Client: The target is an ESAT-6-like protein from Parenemella sanctibonifatiensis: MGQASVERAEMQKAAGEIQTTAENIHKIQNDLNGQINALIGSGWVGNAATKFYQKYNEFDQQFVVVKKELDGIYEKMTQSQLNYTNIEDENDQQANSLDAALNG

The starting binder is: DDDDEIDELKEEILKLFKDILRAIKDLESGYSEYKKKDGVDDDIAKKIEFVKKIAIEIIEDLIDTLEERKKNN

Co-folded model of the target and the binder:
């Protein structure tokens, strides 16, 4: 009773923090793209600039995968909260239905 | 003038890289609290380790490249 409610609240808080962090990472990466474009447009050139741009392009491509993994984490946290509540309700109903079938 | 703008942009970019690393640390901490209640979910743990590995390896390389430009100029 109280223990189960505390566990749900703590899980919801942890899931919310993970979801907020995923959103923050997405926002930071968007800001980063804007600043990188400004840096390229600023006229920074040379060997270091070329290396940096090539590495950033690789980062940007891999970060698409990172964003998908973060979205997956977000969805799993949402589903875990919903499944926990639904499983409690379904177990009660299935137990009653099984008892009726066996005894009836 | 151009050098001042470039240095200012590099400082902002460096801050954003550090913000991503801090956000990944927060992600790892949030999962640590979650797993205390529900145990280890291997799929989530693998996703967090992937995010962590990519961010550390690539962001450190990007930071090093920005620092190299500072030394060369």

Consultant: Every structure and effect here is computed rather than measured, and comes from comparing predicted interfaces.

Client: Will D2R let the binder engage the target more strongly?

Consultant: No, about as strongly, by prediction. Asp2 has no stable contact, and arginine only grazes target Ser42, probably too little to matter. The starting design remains the template, our running best.

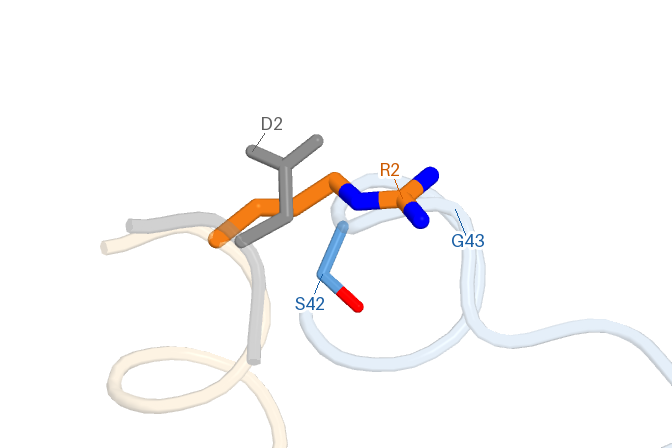
D2R near target Ser42 and Gly43, with the old side chain gray, the new one orange and target residues blue. In every panel, a dashed line is a polar contact in that particular model; the text goes by what most predictions agree on, which may be fewer bonds.

Client: Assess whether D43F with K47F damages binding.

Consultant: It does; predicted binding suffers. Binder Asp43 and Lys47 form salt bridges with target Lys76 and Glu69. Phenylalanine can make neither, which may explain why the variant cannot be placed reliably. We keep the template.

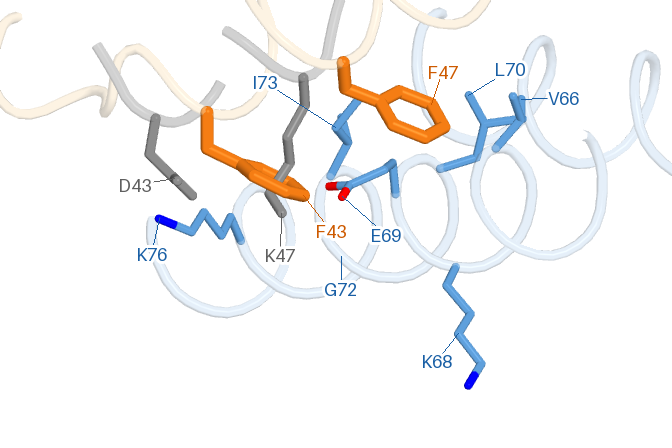
D43F and K47F overlaid on the template's pose, near target Glu69, Ile73 and Lys76.

Client: Could G30Q weaken the interaction?

Consultant: Unlikely; it is predicted to strengthen it. Gly30 just brushes target Ala14 and Ile18, whereas glutamine reaches target Glu17 and hydrogen-bonds to Thr21. That polar link plausibly outweighs the contacts lost elsewhere. This becomes the template.

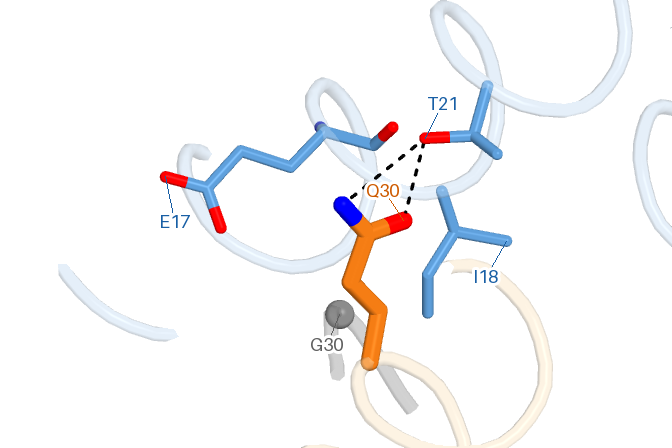
G30Q beside target Glu17, Ile18 and Thr21.

Client: Will F17I with I44L give stronger engagement?

Consultant: Yes, stronger in the model. Ile17 keeps target Leu32 but gives up phenylalanine's contacts with Phe52 and Tyr56. Leu44 meets target Val66, Glu69 and Leu70 instead of Ile73 and Lys76, while binder Ile20 and Ile24 gain target Phe59. The helices may seat better, though neither mutation can be credited alone. Both carry forward.

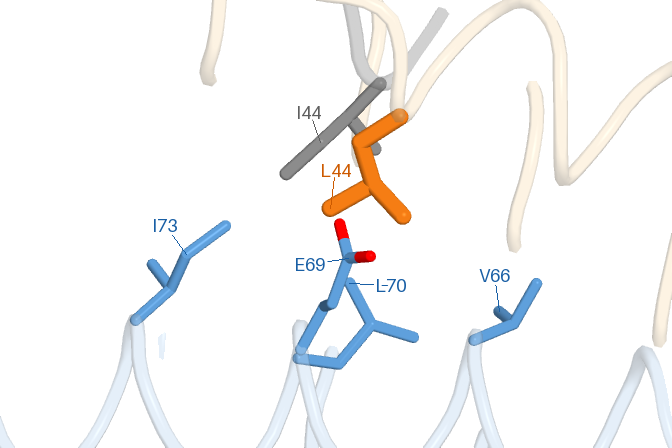
I44L near target Val66, Glu69, Leu70 and Ile73, with the old binder overlaid on the new pose.

Client: Assess whether I54L with A55V damages binding.

Consultant: It doesn't; predicted binding is stable. Position 54 still lies against target Glu58 and Phe59, and position 55 against Phe59, so these greasy side chains seem to do much the same job. The template stays.

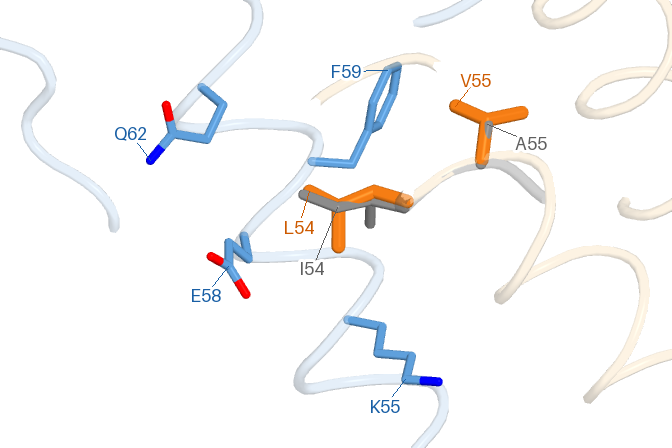
I54L and A55V near target Lys55, Glu58, Phe59 and Gln62.

Client: Could L9I with V51G weaken the interaction?

Consultant: Unlikely; the prediction stays similar. Ile9 keeps leucine's hold on target Ala38 and Leu39. Glycine gives up most of Val51's contact with target Phe59, Gln62 and Phe63, but new contacts from binder Ile20 and Ile24 may compensate. Neither is kept.

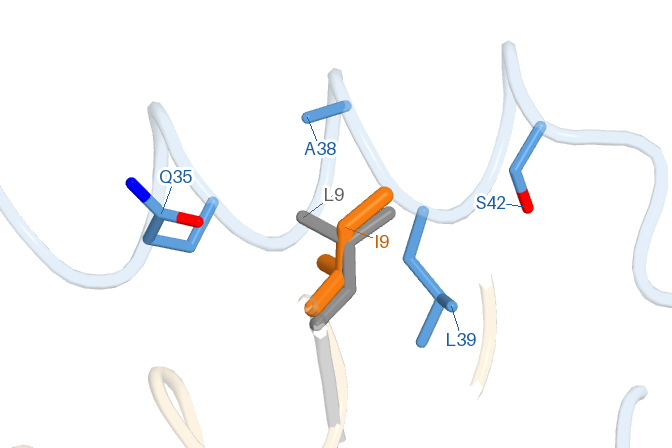
L9I beside target Gln35, Ala38, Leu39 and Ser42.

Client: Will I17Q with I54L make the binder engage more strongly?

Consultant: No, far less strongly by prediction, with no dependable pose. Leu54 was tolerated earlier, so suspicion falls on Gln17, which puts a polar amide where isoleucine met hydrophobic target Leu32. We drop both.

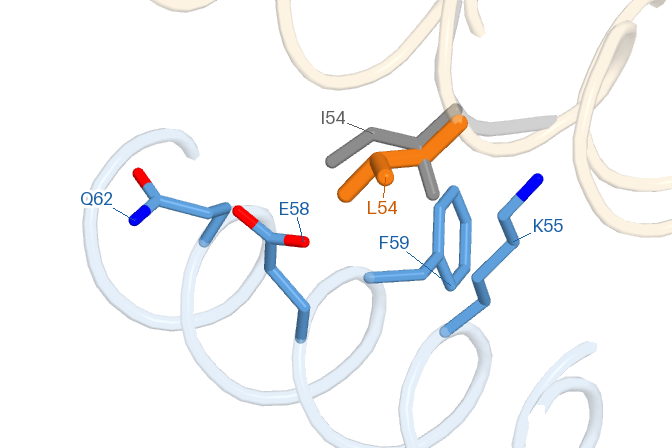
I54L overlaid on the template's pose, near target Glu58 and Phe59.

Client: Assess whether L9I, I24V, F50Y and I54L together damage binding.

Consultant: They don't; predicted binding improves. Tyr50 keeps phenylalanine's contacts with target Glu58 and Gln62 and adds a hydrogen bond to Glu58. Ile9 and Leu54 retain their partners, while Val24 leaves target Phe59 and only skims Ile25. The tyrosine hydroxyl is a plausible cause, but it is not tested alone. All four enter the template.

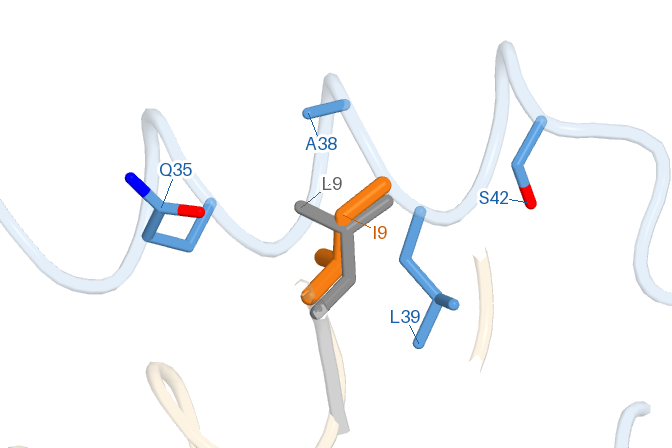
L9I near target Gln35, Ala38, Leu39 and Ser42.

Client: Could I13V weaken the interaction?

Consultant: Unlikely; it is expected to stay similar. Valine keeps target Leu32, Gln35 and Ile36 and trades Leu39 for Phe52, so this patch seems to accept a smaller branched side chain. The template keeps Ile13.

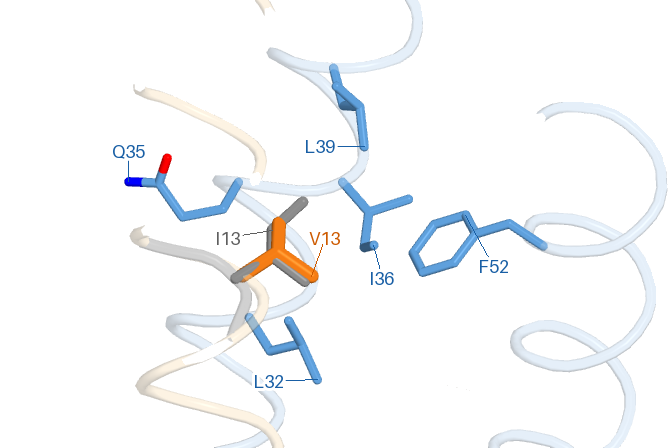
I13V among target Leu32, Gln35, Ile36, Leu39 and Phe52.

Client: Will L54I give stronger engagement?

Consultant: No, the model finds it about as strong. Both isomers touch target Glu58 and Phe59, and isoleucine adds Lys55. This suggests that I54L contributed little to the earlier gain. Leu54 stays.

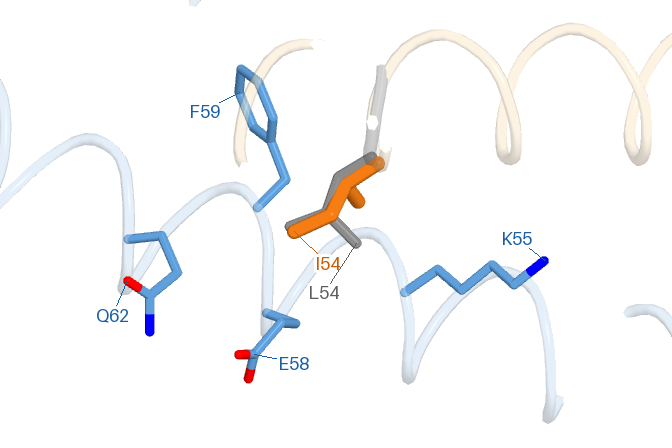
L54I beside target Lys55, Glu58 and Phe59.

Client: Assess whether K47L damages binding.

Consultant: It does; predicted binding suffers badly. Leucine still touches target Val65 and Glu69 but cannot form lysine's salt bridge to Glu69. Binder Asp61 also loses its bridge to target Lys51. Charge appears to matter here, consistent with the earlier trial containing K47F. We keep Lys47.

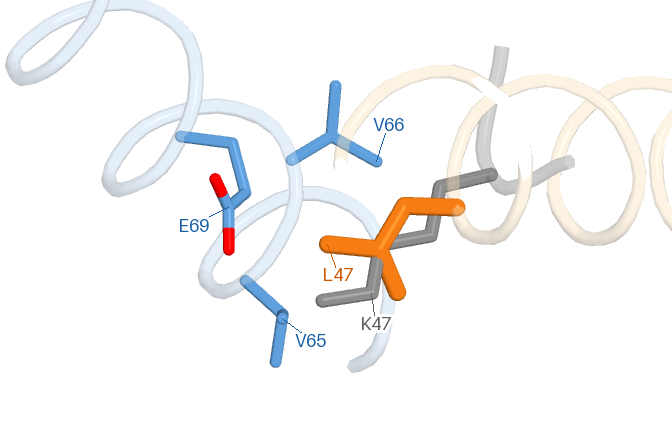
K47L near target Val65, Val66 and Glu69.

Client: Could D38S weaken the interaction?

Consultant: Unlikely; little change is predicted. Serine rests against target Met11 as aspartate does, so the charge seems dispensable. The template is unchanged.

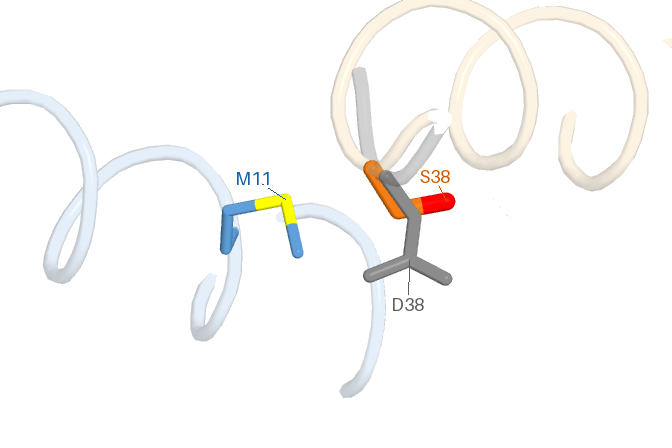
D38S beside target Met11.

Client: Will Y31R, Y34A, K37S and L54D together strengthen engagement?

Consultant: No, it is predicted to be far weaker. Ala34 loses tyrosine's contacts with target Met11, Ile18, Ile73 and Met77, and Asp54 loses Glu58 and Phe59, perhaps repelled by the glutamate. Arg31 finds no lasting partner, and Ser37 hardly reaches target Met11. Lost hydrophobic cover is a likely cause, but the blame can't be apportioned. None is kept.

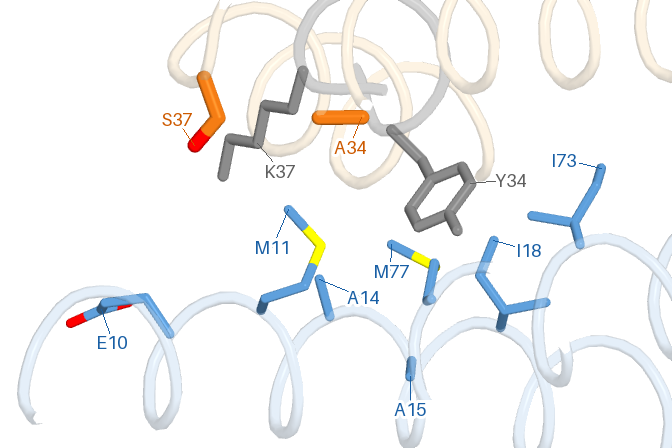
Y34A and K37S near target Met11, Ile18, Ile73 and Met77.

Client: Assess whether I9Q damages binding.

Consultant: It does; modelled binding suffers. Glutamine keeps target Leu39 and hydrogen-bonds to Ser42, but loses Ala38. The new bond apparently doesn't repay the loss of a nonpolar side chain. Ile9 stays.

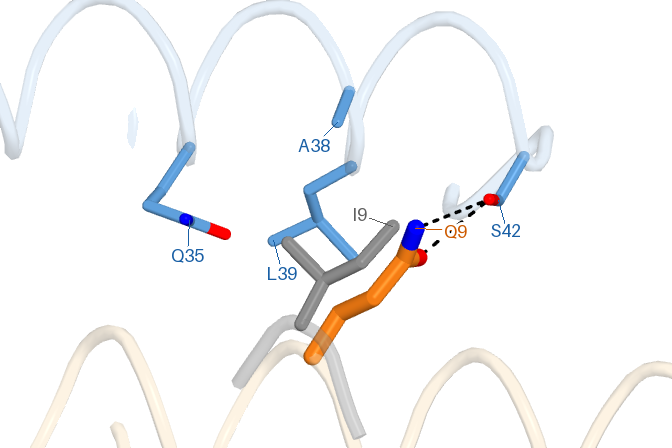
I9Q beside target Ala38, Leu39 and Ser42.

Client: Could I9W, L16M, A23Y and L27V together weaken the interaction?

Consultant: Yes, the prediction is weaker. Trp9 keeps the same partners, Met16 adds target Gln35, and Tyr23 spreads from target Ile25 to Thr21, Asn24 and Ile28. But the shorter Val27 keeps only target Thr21, losing Ile18, Ile25 and Leu70. That loss may be responsible, though the bulky rings could also fit poorly. The template stands.

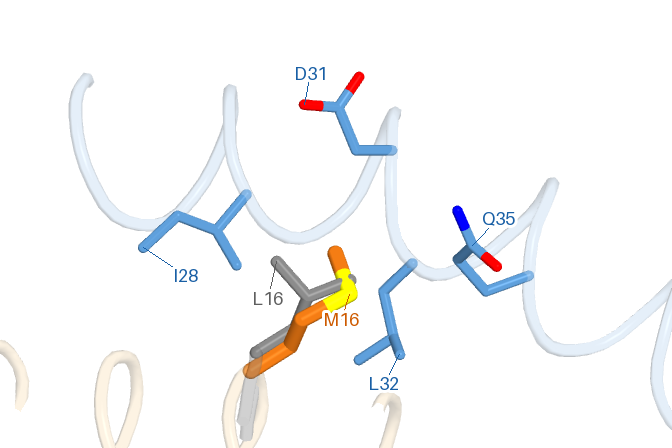
L16M near target Ile28, Asp31, Leu32 and Gln35.

Client: Will I6S, Y31G, L44P and L54M let the binder engage more strongly?

Consultant: No, far less strongly in the model, and the binder shifts position. Ser6 largely lets go of target Ser42 and Trp44, and Gly31 loses tyrosine's light contacts. Pro44 leaves target Val66, Glu69 and Leu70 for Met77, and Met54 leaves Glu58 and Phe59. Proline and glycine may also destabilize the binder's helices. None carries forward.

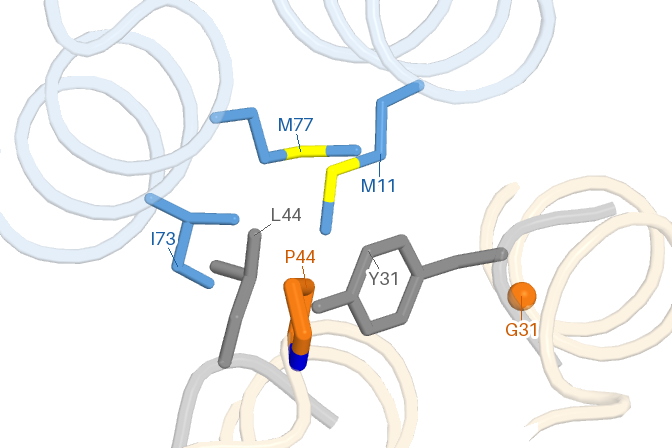
L44P and Y31G near target Met11, Ile73 and Met77, with the old binder overlaid on the new pose.

Client: Assess whether E12S, L16W, L27M and L44Y together damage binding.

Consultant: They do; predicted binding suffers greatly. Ser12 and Trp16 keep their partners. Met27 trades target Ile18 and Thr21 for Val66, while Tyr44 loses target Leu70 but hydrogen-bonds to Val66's backbone. Binder Tyr34 also loses target Met11 and Ile18. Crowding is possible, but the contacts don't clearly explain so large a drop. We keep the template.

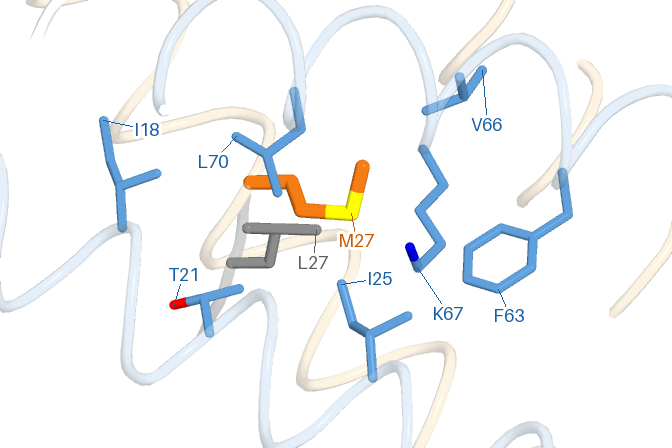
L27M among target Ile18, Thr21, Ile25, Val66 and Leu70.

Client: Which design comes out best overall?

Consultant: The one carrying L9I, F17I, I24V, G30Q, I44L, F50Y and I54L. It is predicted to bind far better than the starting design, with a confidently modelled interface.

Its sequence is: DDDDEIDEIKEEILKLIKDILRAVKDLESQYSEYKKKDGVDDDLAKKIEYVKKLAIEIIEDLIDTLEERKKNN

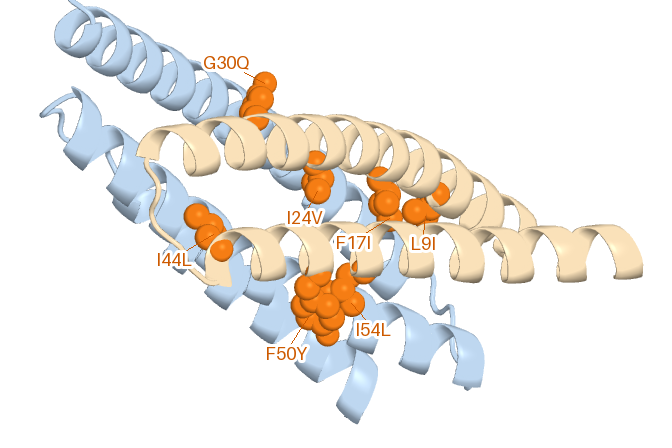
The final complex, with the target pale blue, the binder pale orange and side chains that differ from the start as orange spheres.

Client: What does this target want from a binder?

Consultant: The predictions favor a long stripe of mostly medium-sized hydrophobic side chains. On the binder's first helix, Ile9, Ile13, Leu16 and Ile17 cover the target from Ile28 to Leu39, Leu27 meets target Ile18, Ile25 and Leu70, and Tyr34 covers target Met11 and Met77. On the second, Leu44 meets target Val66 and Leu70, while Leu54 and Ile58 meet target Phe59. Valine serves at binder position 13, and either leucine or isoleucine at 54.

They also favor well-placed polar partners: binder Lys47 for target Glu69 and Gln30 for Thr21, each supported by a single mutation, and possibly Tyr50 for Glu58. Binder Glu57 and Asp61 supply negative charge for target Lys55 and Lys51, though neither is varied.

They argue against removing the charge at binder position 47, or placing glutamine at 9 and probably 17. On weaker evidence from combined mutations, they also disfavor shrinking Leu27 or Tyr34, an acid at 54, proline at 44, and large aromatic rings in place of the stripe's leucines and isoleucines.